# Shaping a nanobody against a DUF2007 protein

The target, a DUF2007 domain-containing protein from Clostridia incertae sedis: MLYCPRCSLLAEGTCPQCGGKVREPRENDPVLFARTDALHAAMLEPLLEEEQIPSSRGATVGAAFAMDGGMPMEEIRLYVPYGAYARALELLETIEGAPADEP

The starting binder, a nanobody: QVQLVESGGGSVQAGGSLRLSCAASGNTDDVVGMGWFRQGPGKEREGVASIGLRPGLPYYTDSVKGRFTISQDNAKNTIYLQMNSLKPEDTAMYFCAGQDYDDEFGMSPPNYSYWGRGTQVTVSS

This is the structural model for those sequences.
Amino acid sequence: MLYCPRCSLLAEGTCPQCGGKVREPRENDPVLFARTDALHAAMLEPLLEEEQIPSSRGATVGAAFAMDGGMPMEEIRLYVPYGAYARALELLETIEGAPADEP
Amino acid sequence: QVQLVESGGGSVQAGGSLRLSCAASGNTDDVVGMGWFRQGPGKEREGVASIGLRPGLPYYTDSVKGRFTISQDNAKNTIYLQMNSLKPEDTAMYFCAGQDYDDEFGMSPPNYSYWGRGTQVTVSS
């Protein structure tokens, strides 16, 4: 697993967003772990805070639309330090029933 | 090769405001983050604020939270530091800095590969 420091994304070879260079992720690297809505973000952020995992919202960018019923919806992007990434994903799973190792 | 050029420094009275600018040029595609550092008389250079350029993630040292705002131009390659409610202890040489792909994320000088010449900010009591 590699890391795009320009986009703050985990990657397998090159960055899936910008196609740029990648490197080994480091403990303090901010990593995108969730693209979600305001309701789920409001549920996740207190859980992260309770475990003393710092989190941040990225700026809204031009890819921040999703057409659902013909209305655009704001996308919330959440970031955590790479050292907390695996735990942040577990917390995300408890809210969304995420498919980690489940069939 | 990346060049960083600061502007906007100067002298103000305590409580005043200044806006610093930093323009990056050269191989700017290699720049993944930018930030502001400062060095006061007899002190080590310290991080003030930084921003991850693509996600737009700002970070601040505790002493400036709520008073300073880092931002970037939508045209990219330029960041700003809006400094409000300035105090005499904010007096320092302010440096723009940039991170390369291989730099570790952080707010310490070793986390940054590119450096500007600095611009002086002086806050009179």
């Amino acid at each position: 697993m590699l890391y795009c420091p320009r986009c703050s994304l985990l990657a397998e070879g090159t960055c899936p967003q910008c196609g740029g260079k990648v490197r080994e992720p480091r403990e303090n690297d901010p990593v995108l772990f969730a693209r979600t809505d305001a309701l789920h973000a409001a549920m996740l952020e207190p859980l992260l805070e309770e475990e003393q995992i710092p989190s941040s919202r990225g700026a809204t960018v031009g890819a921040a639309f999703a057409m659902d019923g013909g209305m655009p919806m704001e996308e919330i992007r959440l970031y955590v330090p790479y050292g907390a990434y695996a735990r942040a994903l577990e917390l995300l799973e408890t809210i969304e029933g995420a498919p980690a190792d489940e069939p | 090769q990346v060049q960083l050029v600061e502007s906007g420094g100067g002298s103000v009275q305590a409580g005043g405001s200044l806006r610093l600018s930093c323009a990056a040029s050269g191989n700017t595609d290699d720049v993944v983050g930018m930030g502001w550092f400062r060095q006061g008389p007899g002190k080590e250079r310290e991080g003030v604020a930084s921003i991850g350029l693509r996600p737009g993630l700002p970070y601040y040292t505790d002493s400036v939270k709520g008073r300073f705002t880092i931002s970037q131009d939508n045209a990219k390659n330029t960041i700003y530091l809006q400094m409000n409610s300035l105090k005499p202890e904010d007096t320092a040489m302010y440096f723009c800095a940039g991170q390369d792909y291989d730099d570790e994320f952080g707010m310490s000088p070793p986390n940054y590969s590119y450096w500007g010449r600095g611009t002086q900010v002086t806050v009179s009591s």

The site combines target strand residues Tyr3, Ser8, Pro30, Arg77 and Tyr79 with loops that include Pro5, Arg6, Arg23, Arg26, Asn28 and Ser56 to Ala59. The nanobody meets it through its three binding loops, CDR1 to CDR3, numbered sequentially along the chain.

All structures and outcomes here are computed rather than measured, so real binding may differ. Each trial makes swaps in the binder and is compared with the baseline, the best design so far.

## 1. What do Tyr59→Met and Tyr101→Trp do?

They are expected to reduce affinity. In CDR3, Trp101 keeps the tyrosine's backbone hydrogen bond to target Arg23 but loses contact with target Pro5 and Arg6, perhaps because the larger ring fits poorly. In CDR2, Met59 gives up a faint touch on target Pro30.

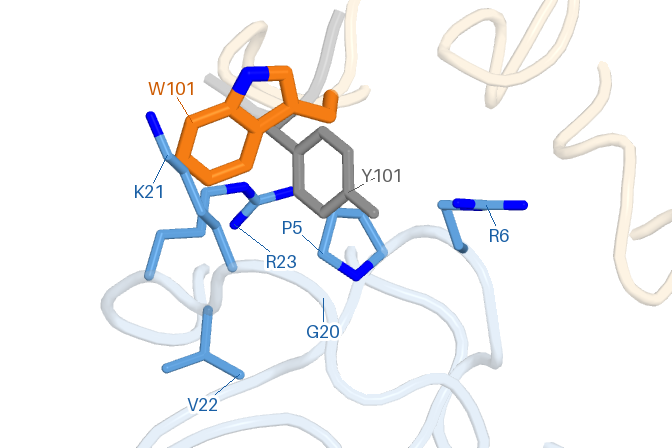
Tyr101→Trp near target Pro5, Arg6 and Lys21, with the old side chain gray, the new one orange and target residues blue. The close-ups each come from a single predicted structure, whose polar contacts are dashed; some don't hold up in repeat predictions, and the text doesn't count them.

## 2. How do Leu57→Ile and Asp103→Leu fare?

Binding is predicted to diminish. Ile57 in CDR2 rests against target Pro30, Ser56 and Tyr79, as leucine does. Leu103 in CDR3 gains a backbone hydrogen bond to target Arg26, but removes a negative charge near two target arginines, a plausible cost.

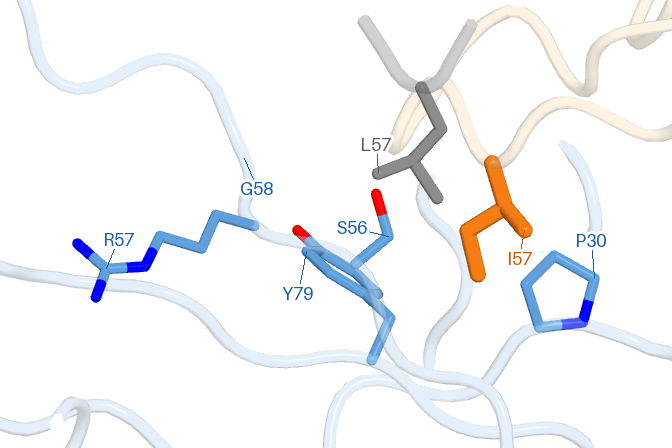
Leu57→Ile beside target Pro30, Ser56 and Tyr79.

## 3. What follows from Gly52→Arg and Glu104→Gly?

The pair is expected to reduce affinity sharply. Gly52 in CDR2 has no lasting contact, whereas Glu104 in CDR3 forms a salt bridge with target Arg26. The variant cannot be placed reliably, so its contacts offer no explanation.

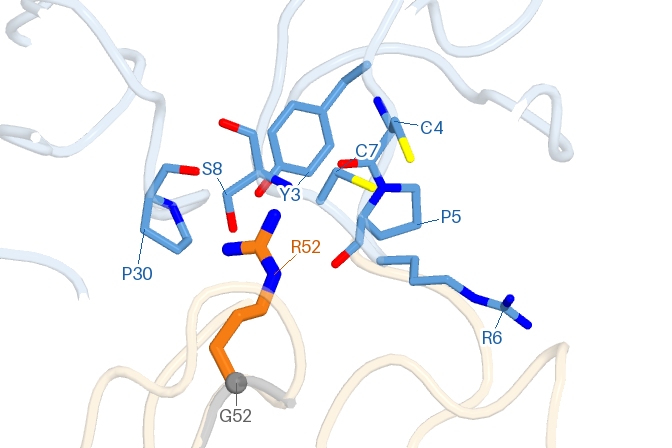
Gly52→Arg laid onto the earlier pose, near target Tyr3, Pro5 and Pro30.

## 4. What about Arg54→Lys with Leu57→Ile?

These CDR2 swaps are expected to enhance affinity, and both enter the baseline. Lys54 still lies against target Arg6 and Cys7, but without the arginine's close approach of like charges, which may ease repulsion. Ile57 keeps target Ser56 and Tyr79 while letting go of Pro30.

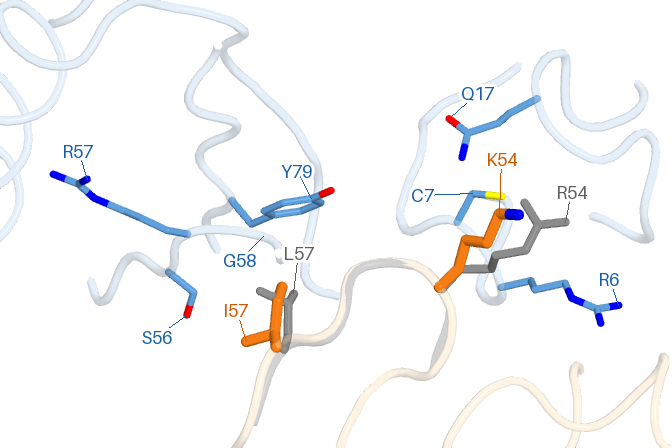
Arg54→Lys and Leu57→Ile near target Arg6, Cys7, Ser56 and Tyr79.

## 5. How do Gly52→Arg and Glu104→Gly behave on this baseline?

They are predicted to diminish binding greatly. Arg52 hydrogen-bonds to target Tyr3 and pairs with target Asp29, though it nears the positive Arg23. Gly104, like the glutamate here, only grazes target Arg26, but neighbouring Asp103 loses its backbone bond to that residue. Removing the acid may unsettle CDR3.

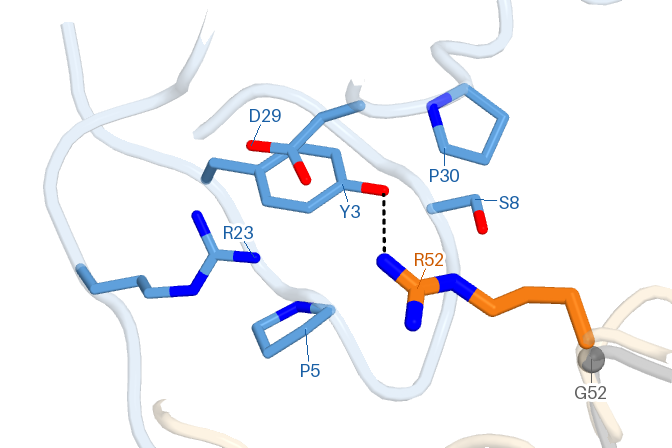
Gly52→Arg among target Tyr3, Arg23, Asp29 and Pro30.

## 6. What happens with Asp103→Leu and Glu104→Gly?

A large reduction in affinity is expected, and no dependable binding position emerges. The swaps strip two negative charges from the loop facing target Arg26, which may weaken its attraction to this positive patch.

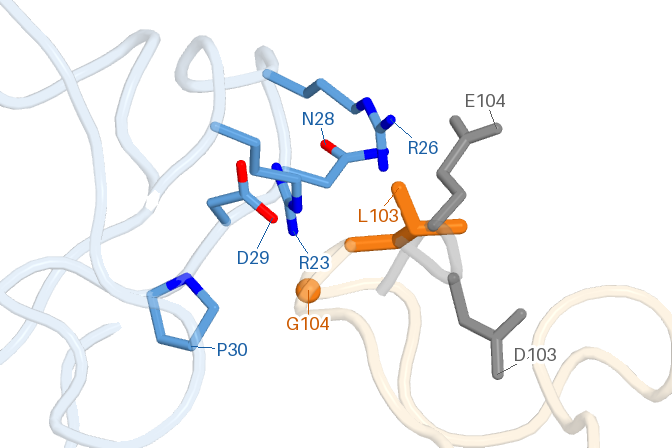
Asp103→Leu and Glu104→Gly laid onto the earlier pose, near target Arg23 and Arg26.

## 7. What is the effect of Gly56→Phe and Ile57→Trp?

Together they are predicted to diminish binding severely. Trp57 loses isoleucine's hold on target Ser56 and Tyr79, while Phe56 merely brushes the target. Binder Pro55 also loses its backbone bond to target Ala59. Two large rings probably overcrowd this part of CDR2.

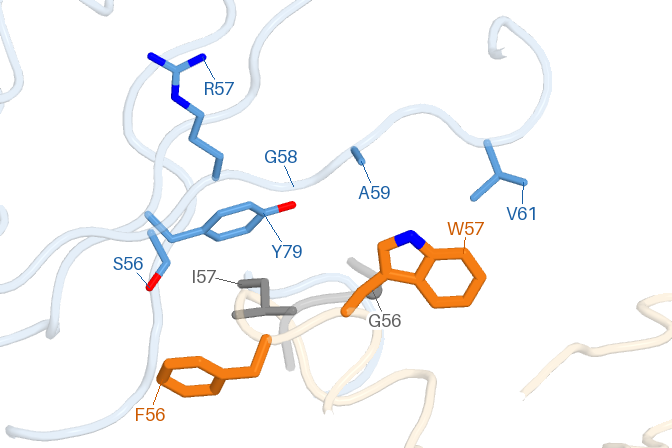
Gly56→Phe and Ile57→Trp near target Ser56, Ala59 and Tyr79.

## 8. Where do Lys54→Phe and Gly56→Glu lead?

Affinity is expected to be greatly reduced. Phe54 gains a backbone bond to target Arg6 but leaves Cys7, and Glu56, like glycine, hardly reaches target Ala59. The bond from binder Pro55 to that alanine disappears again, suggesting that glycine helps the loop keep its shape.

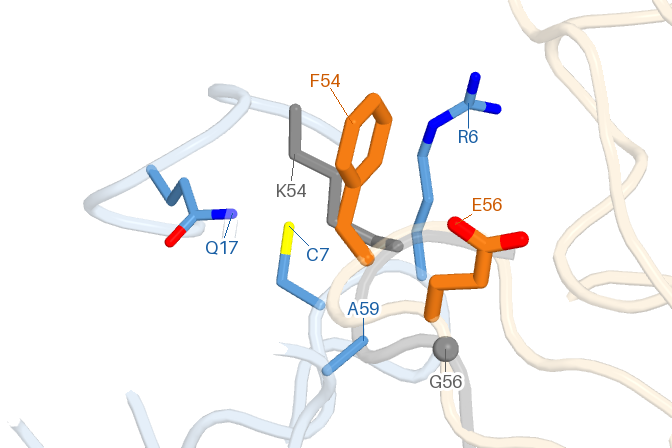
Lys54→Phe and Gly56→Glu near target Arg6, Cys7 and Ala59.

## 9. What do Gly52→Arg and Tyr101→Glu bring?

They are predicted to boost binding, and both join the baseline. Arg52 reaches across a gap to hydrogen-bond with target Tyr3 and the Pro5 backbone, and leans on Pro30. Glu101 trades tyrosine's contact with target Lys21 for a salt bridge to Arg6. Either could drive the gain, but Arg52 now looks an unlikely sole cause of the earlier losses.

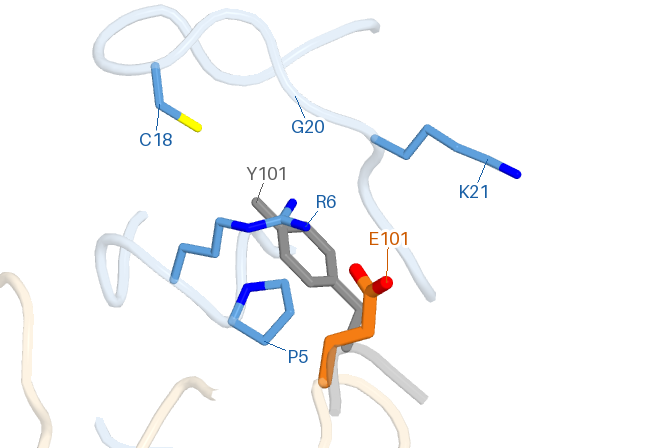
Tyr101→Glu beside target Pro5, Arg6 and Lys21.

## 10. How do Asp29→Thr and Pro55→Tyr compare?

This pair is expected to reduce affinity. Thr29 in CDR1 drops a slight contact with target Arg6. Tyr55 keeps the backbone bond to target Ala59 but exchanges Tyr79 for Arg77. New contacts appear elsewhere, so the cost may lie in losing proline's rigidity or aspartate's charge.

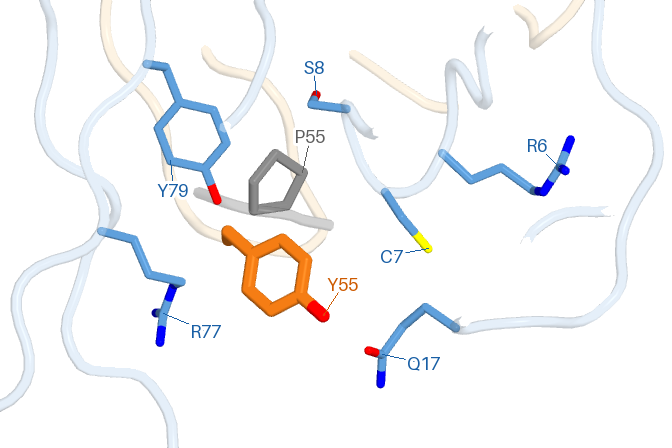
Pro55→Tyr near target Cys7, Arg77 and Tyr79.

## 11. What comes of Glu101→Arg and Phe105→Val?

Binding is predicted to diminish steeply. Arg101 replaces the salt bridge to target Arg6 with a likely repulsion. In CDR3 too, the smaller Val105 retains target Asn28 but no longer reaches Pro30, which the phenyl ring covers.

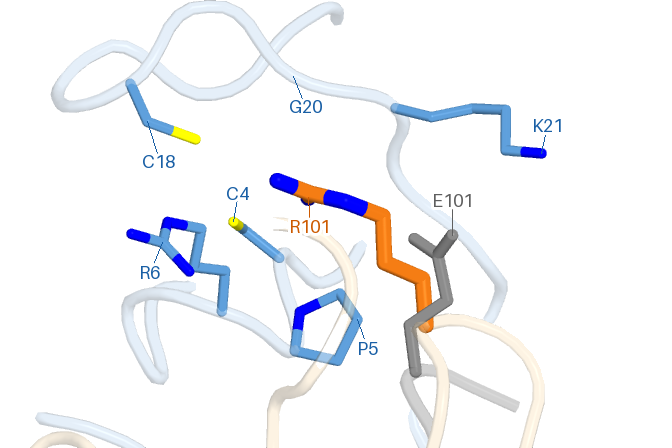
Glu101→Arg near target Pro5 and Arg6.

## 12. What do Arg52→Tyr and Glu101→Phe change?

They are expected to reduce affinity. Tyr52 only skims target Pro5 and makes none of arginine's hydrogen bonds. Phe101 spreads over target Lys21, Val22 and Arg23 but cannot form the Arg6 salt bridge. Broader contact apparently does not repay these polar losses.

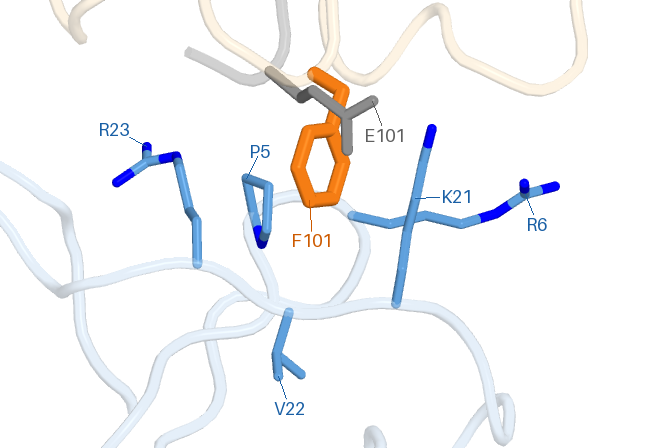
Glu101→Phe against target Pro5, Lys21, Val22 and Arg23.

## 13. What results from Gly56→Ala and Phe105→Met?

The swaps are predicted to diminish binding. Ala56 loses glycine's light contact with target Arg57 to Ala59, while Met105 keeps target Asn28 and Pro30. The contacts explain little, though a flexible chain may fit less snugly than a ring.

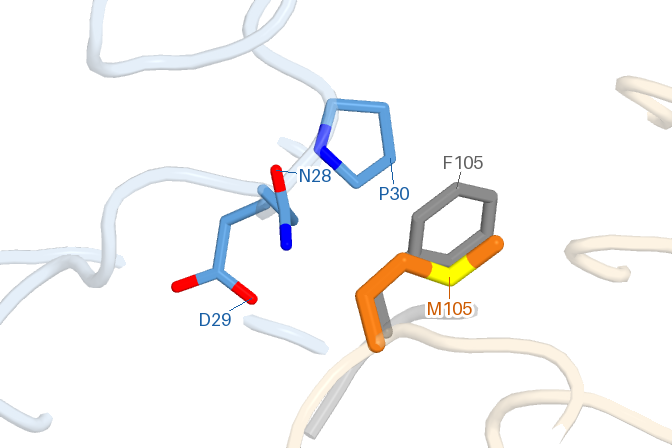
Phe105→Met beside target Asn28 and Pro30.

## 14. How about Asp102→Gly with Asp103→Tyr?

Affinity is expected to be much reduced. Gly102 preserves the backbone bond to target Arg26, and Tyr103 adds one to Arg23, although binder Phe105 slips off target Asn28. Since the bonding survives, the loss of two negative charges from CDR3 is a likelier explanation.

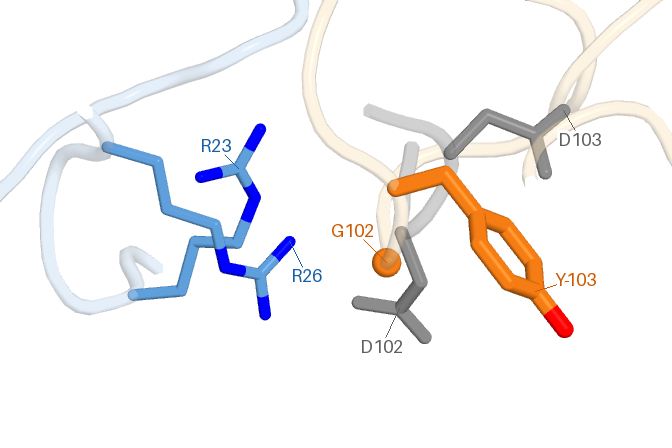
Asp102→Gly and Asp103→Tyr near target Arg23 and Arg26.

## 15. What happens with Arg52→Ser and Ile57→Leu?

They are predicted to diminish binding drastically, and the nanobody shifts on the target. Ser52 retains target Pro30 but loses the bonds to Tyr3 and Pro5. Leu57 leaves target Tyr79 for a patch including Val80 and Pro81. The starting design accommodates leucine, so losing the arginine anchor may matter more.

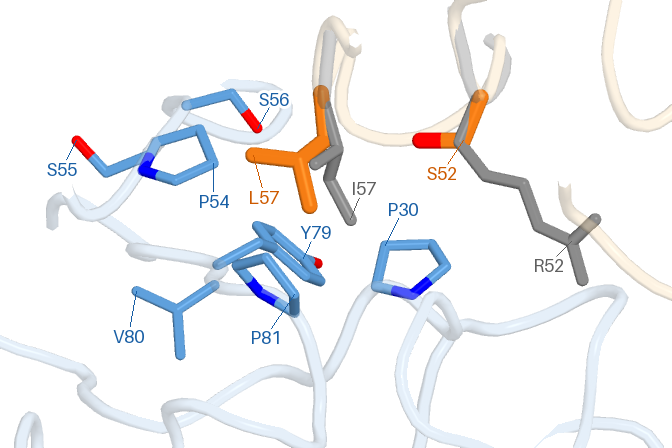
Arg52→Ser and Ile57→Leu, with the old binder laid onto the new pose, near target Pro30, Tyr79 and Pro81.

## 16. What is the effect of Asp29→Arg and Glu104→Thr?

Reduced affinity is expected. Arg29 puts a positive charge near target Arg6, where aspartate makes a light contact. Thr104 grazes target Arg26 as glutamate does, but is neutral. Both changes probably worsen the charge match.

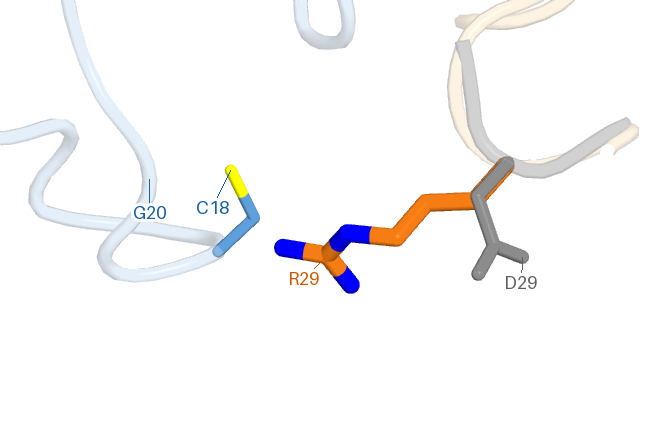
Asp29→Arg near target Cys18 and Gly20.

## 17. Where do Lys54→Arg and Pro58→Glu lead?

They are predicted to boost binding, and the baseline takes both. Arg54 rests on target Arg6 instead of lysine's Cys7, without the earlier like-charge approach, perhaps because binder Glu101 now partners Arg6. Glu58 in CDR2 loses proline's faint contacts with target Ser56 and Arg57, so any benefit from it is probably indirect.

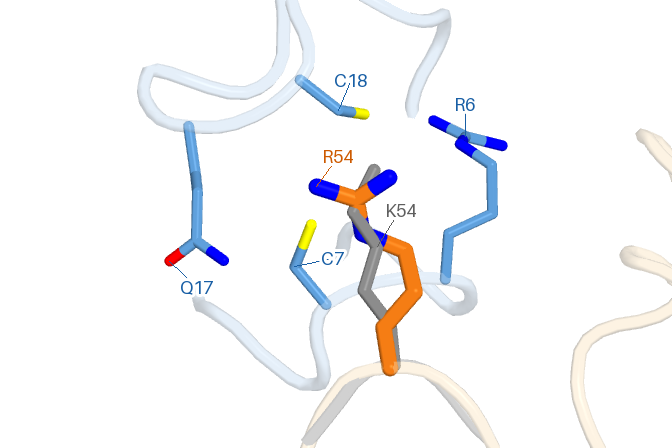
Lys54→Arg beside target Arg6 and Cys7.

## 18. What do Glu104→Gly and Phe105→Leu do?

The pair is expected to reduce affinity greatly. Gly104 abandons glutamate's contact with target Arg26, and binder Arg52 loses its bond to target Tyr3. Leu105 still meets target Asn28 and Pro30, so suspicion again falls on the missing glutamate.

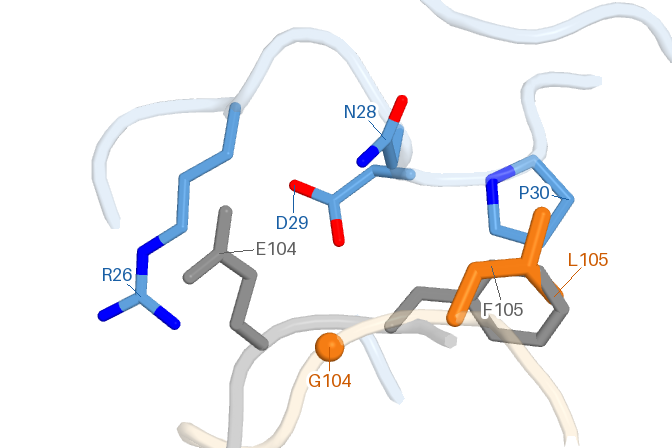
Glu104→Gly and Phe105→Leu near target Arg26, Asn28 and Pro30.

## Which design comes out on top?

The best is the design from trial 17: QVQLVESGGGSVQAGGSLRLSCAASGNTDDVVGMGWFRQGPGKEREGVASIRLRPGIEYYTDSVKGRFTISQDNAKNTIYLQMNSLKPEDTAMYFCAGQDEDDEFGMSPPNYSYWGRGTQVTVSS

It carries Gly52→Arg, Leu57→Ile, Pro58→Glu and Tyr101→Glu, with position 54 back at arginine. Its interface is confidently modelled, and it is predicted to bind far better than the start.

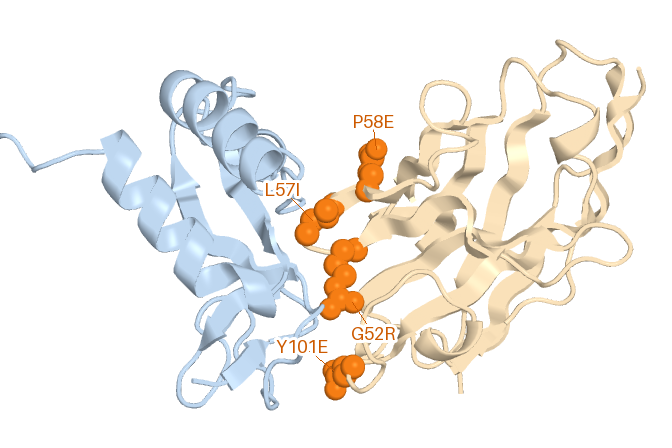
The final complex, with the target pale blue, the binder pale orange and side chains that differ from the start as orange spheres.

## What does this target want from a binder?

Because swaps come in pairs, individual roles are inferred. The predictions favor an acidic CDR3, with Glu101 pairing with target Arg6 and Asp102, Asp103 and Glu104 facing target Arg26. Beside them, aromatic Phe105 covers target Asn28 and Pro30.

In CDR2, they favor the long, hydrogen-bonding Arg52 reaching target Tyr3, and arginine or lysine at 54 near target Arg6. Pro55 and Gly56 appear to support the backbone bond to target Ala59, while a compact hydrophobic Ile57 meets target Tyr79. In CDR1, Val32 rests on target Pro5 and Arg6.

The predictions argue against positive charges at binder positions 29 and 101, bulky rings at 55 to 57, any side chain at 56, and removing the CDR3 acids, especially by placing glycine at 104.